The target, a DUF507 domain-containing protein from Candidatus Moranbacteria, presents a mixed chemical problem. Its largely helical binding site sets greasy leucines and isoleucines among acidic side chains, so a nanobody must cover nonpolar surface without stranding charges away from water or a partner.

Target sequence: MKQADIKKSLLEELGLSGIPKEKQEQLVVKMTEVLLKRIFLETVNKLDEKNREEYAKMIENNPTPEELDEFLSSRINNYDEMINTIIENFKEEMKKKTENVN

Starting nanobody: QVQLVESGGGLVQAGGSLRLSCAVSGRTFSAGADGWFRQAPGKEREFVATIKRSDGSTLYADSVKGRFTISRDTAKNMVFLQMNSLKIEDTALYYCAVERLIIDMVRGTLSYEDYWGQGTQVTVSS

A model of the two together, with the target as the first chain:
Amino acid sequence: MKQADIKKSLLEELGLSGIPKEKQEQLVVKMTEVLLKRIFLETVNKLDEKNREEYAKMIENNPTPEELDEFLSSRINNYDEMINTIIENFKEEMKKKTENVN
Amino acid sequence: QVQLVESGGGLVQAGGSLRLSCAVSGRTFSAGADGWFRQAPGKEREFVATIKRSDGSTLYADSVKGRFTISRDTAKNMVFLQMNSLKIEDTALYYCAVERLIIDMVRGTLSYEDYWGQGTQVTVSS
Repeated sequence: MKQADIKKSLLEELGLSGIPKEKQEQLVVKMTEVLLKRIFLETVNKLDEKNREEYAKMIENNPTPEELDEFLSSRINNYDEMINTIIENFKEEMKKKTENVN
Repeated sequence: QVQLVESGGGLVQAGGSLRLSCAVSGRTFSAGADGWFRQAPGKEREFVATIKRSDGSTLYADSVKGRFTISRDTAKNMVFLQMNSLKIEDTALYYCAVERLIIDMVRGTLSYEDYWGQGTQVTVSS
């Protein structure tokens, strides 16, 4: 446990590491889908028309995550802040839901 | 790609001090943490300290509390470990580590991944 303290999982931050493993797996899949949809929508909203076309072409060529990150971070002002805001808002939403479970 | 280069290790007498530095190149998100770990011969790698990027909160292993201080220079993207009152037991290869969010829209994955440096040797003699 202590050797992996630098790692942060979304479940650990939400206090959900104690639920059954099967439910943990199901929840991770759903949270990932929601987060990726939100990231995608805001990414498209922040790219201009020219960059949207380049993004679409890049995706067709099966890019690495690093290639996508380099493209998006160079073309979207404050990309890191955009990502952080989406994640933190999602965490706040999930905290409200987990308070109701207990 | 994220690359980490540690420096500042060396030979020091017990009771002395050293300051380790970690230069981080490449992008890391403001969410996540940076840390220091160490590995002595014949032992597993162990946690030393972490610092959260978002609020600067820190966490230390019990064995180093009060003697070691982790800090970060956000503008230079550097992480530091100030080590005071060094003991022979602190002898180890010290690794810098950073946590980075990996967003893969094509494959539909979102994960935190740790990046590690090559390590810098700290040797404490009596």

Residues are numbered sequentially along each chain, not by an antibody scheme. All structures and shifts in binding here come from computation, not from measurement. Each mutant alters the nanobody and is compared with the working design, the best one so far.

## Position 28

In CDR1, Thr28 only grazes the target's Asp80. What happens if we change Thr28 to Asp?

Affinity is predicted to stay about the same, so the starting design stands. The aspartate also barely reaches Asp80, probably too loosely for the like charges to matter.

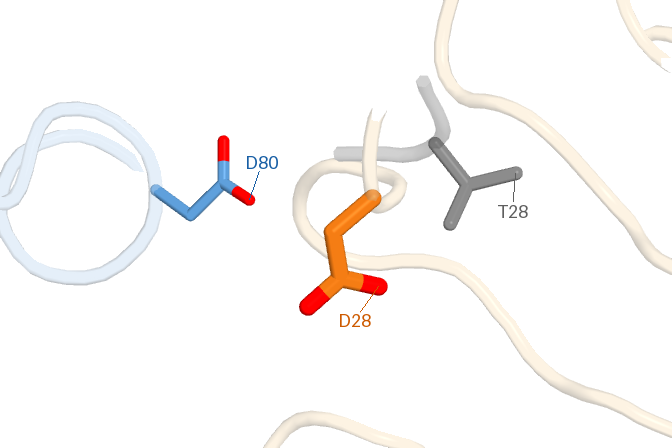
Thr28 to Asp near Asp80, with the old side chain gray, the new one orange and the target's residues blue. Each close-up shows one of several predicted models, with close polar atoms joined by dashes; the discussion ignores those that don't recur across predictions.

## Position 108

Gly108 in CDR3 lies just within reach of the target's Thr32 and Leu36. What does Gly108 to Arg do?

No real difference in affinity is expected, and glycine stays. The arginine rests against Leu36, but that contact may only repay the cost of ordering a long, flexible side chain.

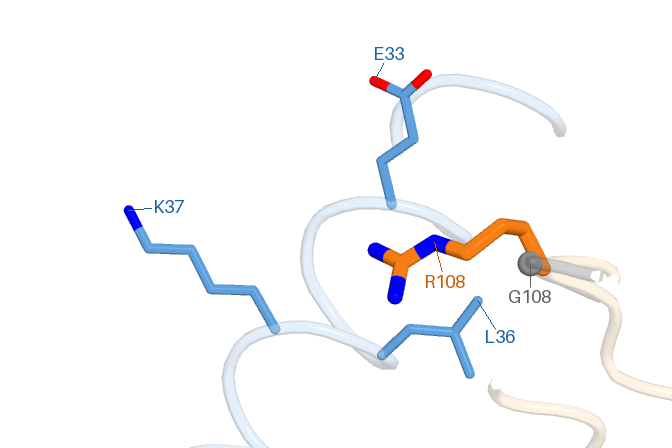
Gly108 to Arg, with the target's Glu33, Leu36 and Lys37.

## Position 104

Asp104 in CDR3 sits against the target's Pro65. How does the binder take Asp104 to Tyr?

This mutant is predicted to bind far more weakly and is set aside. It yields no reliable pose, so we can only infer that the loop needs aspartate's small size or its charge.

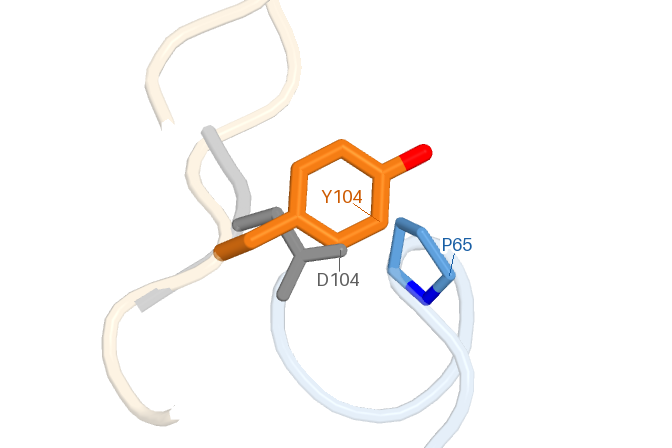
Asp104 to Tyr, with the target's Pro65.

## Position 110

Leu110 in CDR3 nestles against the target's Leu35 and Leu36. What follows from Leu110 to Lys?

The change is expected to reduce affinity sharply, and leucine stays. No convincing pose emerges. A likely reason is that lysine would have to shed water from its charge to lie among leucines.

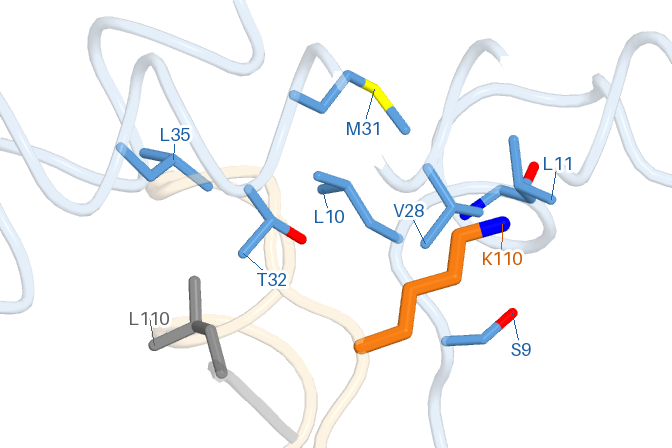
Leu110 to Lys laid onto the earlier pose, with target residues including Leu10, Thr32 and Leu35.

## Position 31

Ala31 in CDR1 brushes the target's Asn84. Does Ala31 to Leu make a difference?

It is expected to enhance affinity, and this mutant becomes the working design. Leucine reaches the target's Leu10 and Glu13, plausibly covering surface that alanine is too short to use. Nearby, the backbone of the binder's Ser30 gains a hydrogen bond to Asn84, and its Lys52 forms a salt bridge with the target's Glu12.

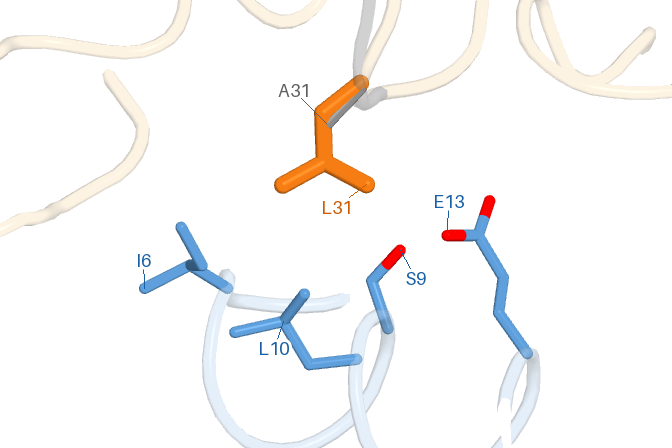
Ala31 to Leu, with the target's Ile6, Ser9, Leu10 and Glu13.

## Position 110 again

The binder's Leu110 now touches the target's Thr32, Leu35 and Leu36. What about Leu110 to Met?

The mutant is predicted to bind more weakly, so we keep leucine. Methionine meets the same residues, and the contacts alone do not explain the loss. Taken with the lysine result, it suggests that both leucine's nonpolar character and its compact, branched shape matter.

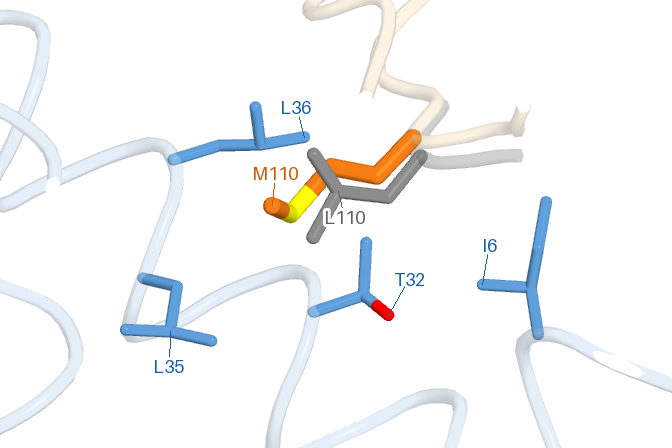
Leu110 to Met, with the target's Ile6, Thr32, Leu35 and Leu36.

## Position 99

In the working design, Glu99 of CDR3 hardly touches the target's Ala4. Where does Glu99 to Ile lead?

It is expected to reduce affinity and is dropped. Isoleucine does meet the target's Ile6, but the binder's Arg27 loses its packing on the target's Tyr79 and Asp80, and the Ser30 hydrogen bond disappears. The local gain may come at the price of a poorer seat for CDR1.

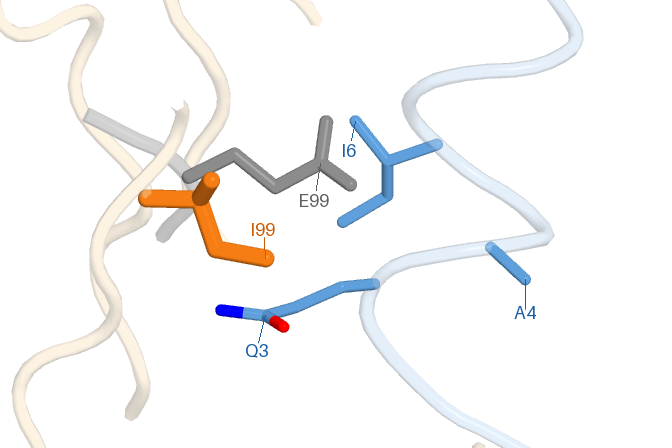
Glu99 to Ile, with the target's Gln3, Ala4 and Ile6.

## Positions 29 and 54

Phe29 in CDR1 lies on the target's Asp80 and Ile83, while Ser54 in CDR2 hydrogen-bonds to the target's Glu13. What if we combine Phe29 to His with Ser54 to Thr?

Together they are predicted to weaken binding, and neither is kept. Histidine retains Asp80 but lets go of Ile83, and threonine touches Glu13 without the hydrogen bond. Either loss could be responsible.

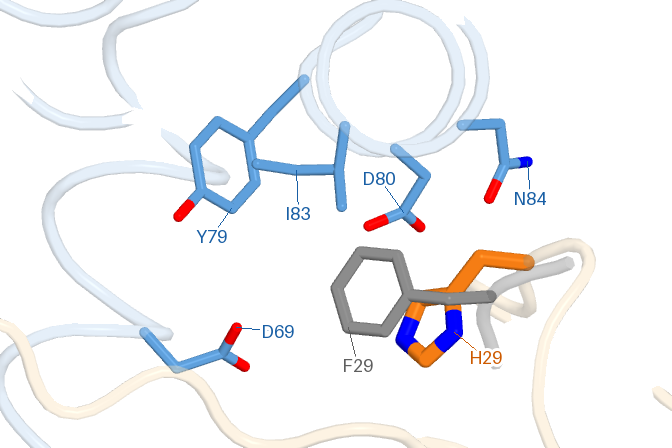
Phe29 to His, with target residues including Asp69, Asp80 and Ile83.

## Position 29 again

The binder's Phe29 therefore still rests on the target's Asp80 and Ile83. How does Phe29 to Tyr compare?

This mutant is predicted to bind more tightly and takes over as the working design. The ring keeps its packing and adds a hydrogen bond to the target's Asp69. Tyrosine seems to suit a mixed surface, with a ring for the isoleucine and a hydroxyl for the acid.

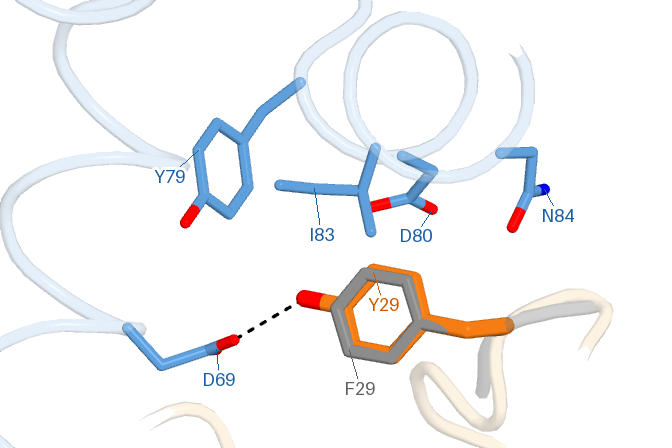
Phe29 to Tyr, with target residues including Asp69, Asp80 and Ile83.

## Positions 33 and 112

Ala33 in CDR1 skims the target's Met1, and Tyr112 in CDR3 makes only glancing contact with the target's Gln3, Ile6 and Ser9. What comes of Ala33 to Ser together with Tyr112 to Met?

The pair is expected to enhance affinity, and both join the working design. Serine remains at the fringe of Met1, while methionine settles against the target's Ala4, Asp5 and Ile6. A flexible chain may fit there better than a rigid ring, but neither change is tested alone, so we cannot divide the credit.

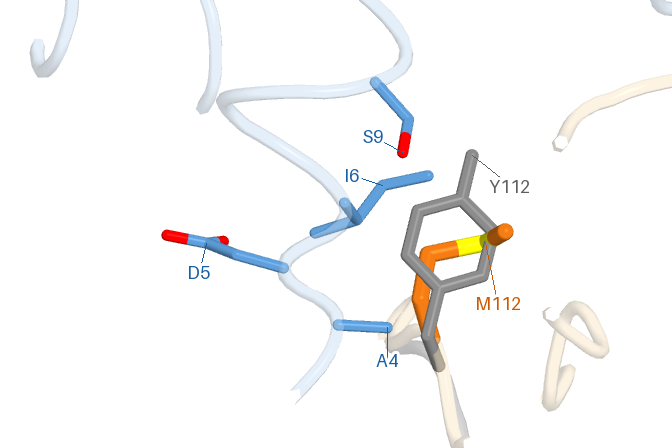
Tyr112 to Met, with the target's Ala4, Asp5, Ile6 and Ser9.

## Tyrosine at 29

The binder's Tyr29 hydrogen-bonds to the target's Asp69 and lies on Asp80 and Ile83. What is the effect of Tyr29 to Ala?

Much weaker binding is predicted, so tyrosine remains. Alanine holds no lasting contact, and the binder's Arg27, Leu31 and Met112 each lose some packing. The ring probably helps seat the surrounding interface as well as making contacts of its own.

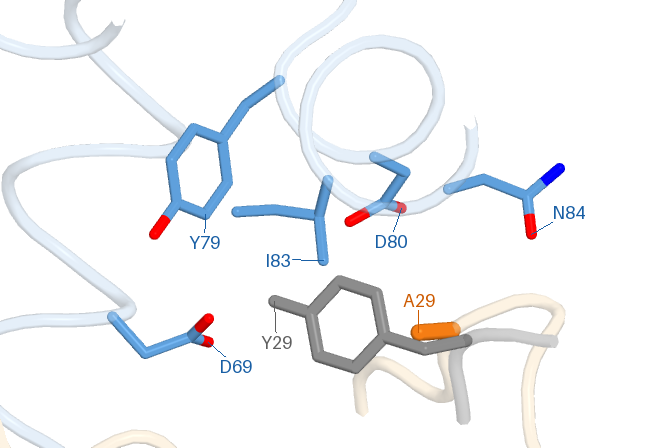
Tyr29 to Ala, with target residues including Asp69, Asp80 and Ile83.

## Position 104 again

The binder's Asp104 still meets the target's Pro65. How does Asp104 to Glu fare?

It is expected to reduce affinity and is not adopted. Glutamate keeps the charge and the Pro65 contact, yet the binder's Arg107 loses its hydrogen bonds to the target's Asn62 and the backbone of Pro63. One extra methylene may be enough to disturb the loop.

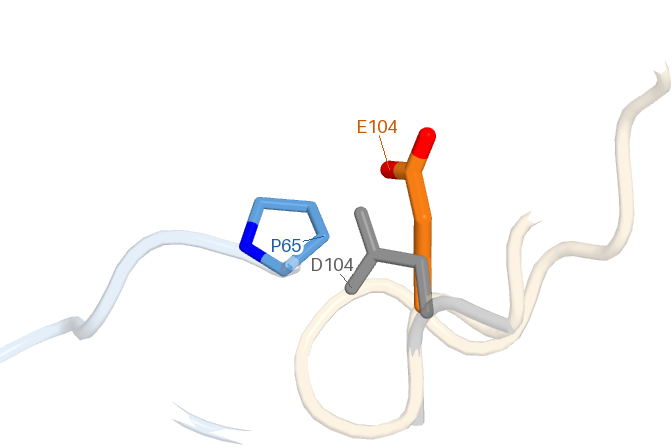
Asp104 to Glu, with the target's Pro65.

## Position 100

Arg100 in CDR3 forms a salt bridge with the target's Asp69. What happens with Arg100 to Asp?

The mutant is predicted to bind far more weakly, and arginine stays. Aspartate finds no stable partner, the binder shifts, and its Arg27 also loses a salt bridge to Asp69. Placing an acid near an acid likely turns attraction into repulsion.

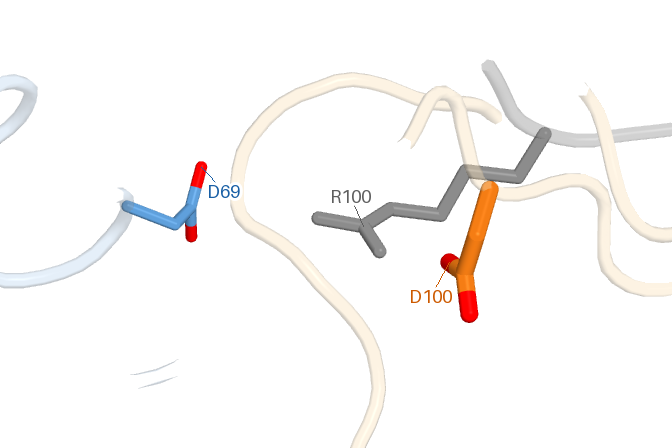
Arg100 to Asp, with the target's Asp69.

## Position 34

Asp34 in CDR1 scarcely contacts the target's Met1. What does Asp34 to Phe bring?

A drop in affinity is expected, leaving the working design as it is. The ring makes no persistent target contact, while the binder's Leu31 and Met112 lose some packing. Its bulk may unsettle the loops that carry them.

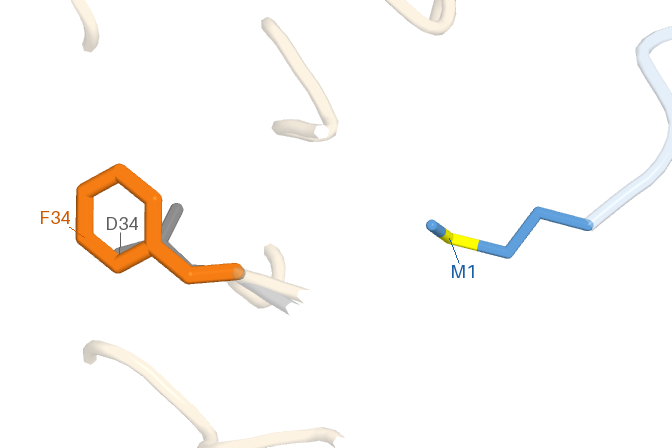
Asp34 to Phe, with the target's Met1.

## Positions 102 and 103

In CDR3, Ile102 leans on the target's Pro65, and Ile103 on the target's Ile39 and Ile83. How do Ile102 to Pro and Ile103 to Val act together?

They are expected to reduce affinity greatly, and both isoleucines stay. There is no dependable pose to inspect. Proline restricts the backbone and valine shortens a nonpolar contact, so either or both could be at fault.

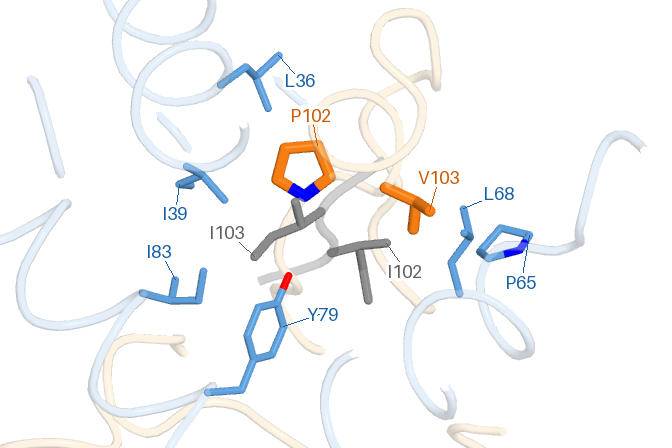
Ile102 to Pro and Ile103 to Val, with target residues including Ile39, Pro65 and Ile83.

## Aspartate at 104

The binder's Asp104 has a nonpolar neighbor in the target's Pro65. What, then, of Asp104 to Leu?

Binding is predicted to be much weaker, and aspartate is retained. Leucine touches Pro65 and the target's Leu68, but the pose moves and the binder's Arg27 loses its salt bridge. With tyrosine and glutamate also disfavored, the short acid probably helps hold CDR3 in shape.

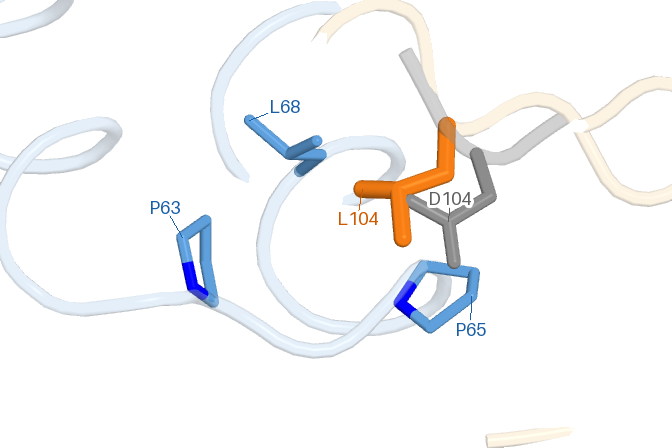
Asp104 to Leu, with the target's Pro63, Pro65 and Leu68.

## Position 32

Gly32 in CDR1 only just reaches the target's Glu13. What results from Gly32 to Arg?

A large loss of affinity is expected, so glycine stays. Arginine hydrogen-bonds to the target's Asn84, but the binder is displaced, and its Arg27 and Tyr29 lose their hydrogen bonds to the target's Ser73 and Asp69. The loop may need glycine's small size or backbone freedom.

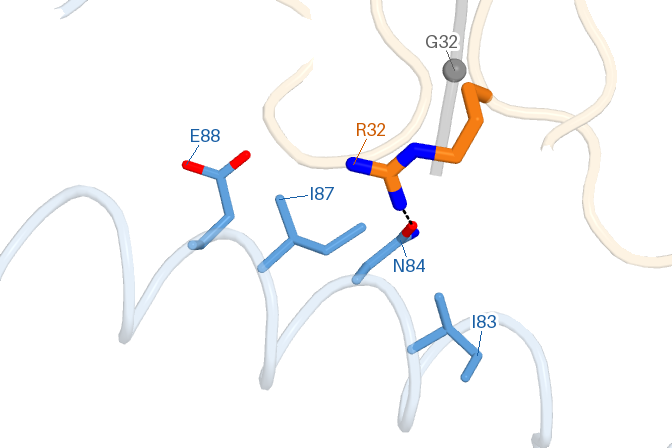
Gly32 to Arg, with the target's Ile83, Asn84, Ile87 and Glu88.

## What the target wants

The best design carries Phe29 to Tyr, Ala31 to Leu, Ala33 to Ser and Tyr112 to Met, and is predicted to bind far more tightly than the starting nanobody.

Final sequence: QVQLVESGGGLVQAGGSLRLSCAVSGRTYSLGSDGWFRQAPGKEREFVATIKRSDGSTLYADSVKGRFTISRDTAKNMVFLQMNSLKIEDTALYYCAVERLIIDMVRGTLSMEDYWGQGTQVTVSS

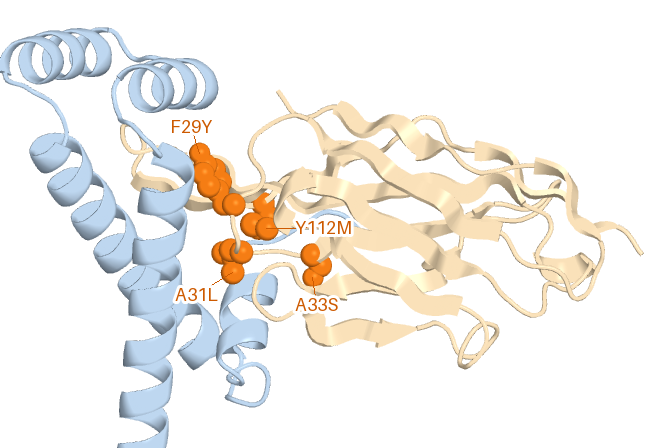
The final complex, with the target pale blue, the binder pale orange and the changed side chains as orange spheres.

Around the target's Asp69, the predictions favor positive charges and hydrogen-bond donors, supplied by the binder's Arg27, Arg100 and Tyr29, whose ring also covers the target's Ile83. For the greasy patches, they favor leucine at binder position 31, against the target's Leu10 and Ile87, and at 110, against its Leu35 and Leu36. The binder's Ile102 and Ile103 are best kept, and Met112 with Ser33 is favored as a pair.

The predictions also favor preserving the binder's Asp104, Gly32, Asp34 and Glu99, perhaps for their part in positioning the loops. They argue against an acid at binder position 100, a charge at 110, losing the ring at 29, and any new contact that displaces those already in place.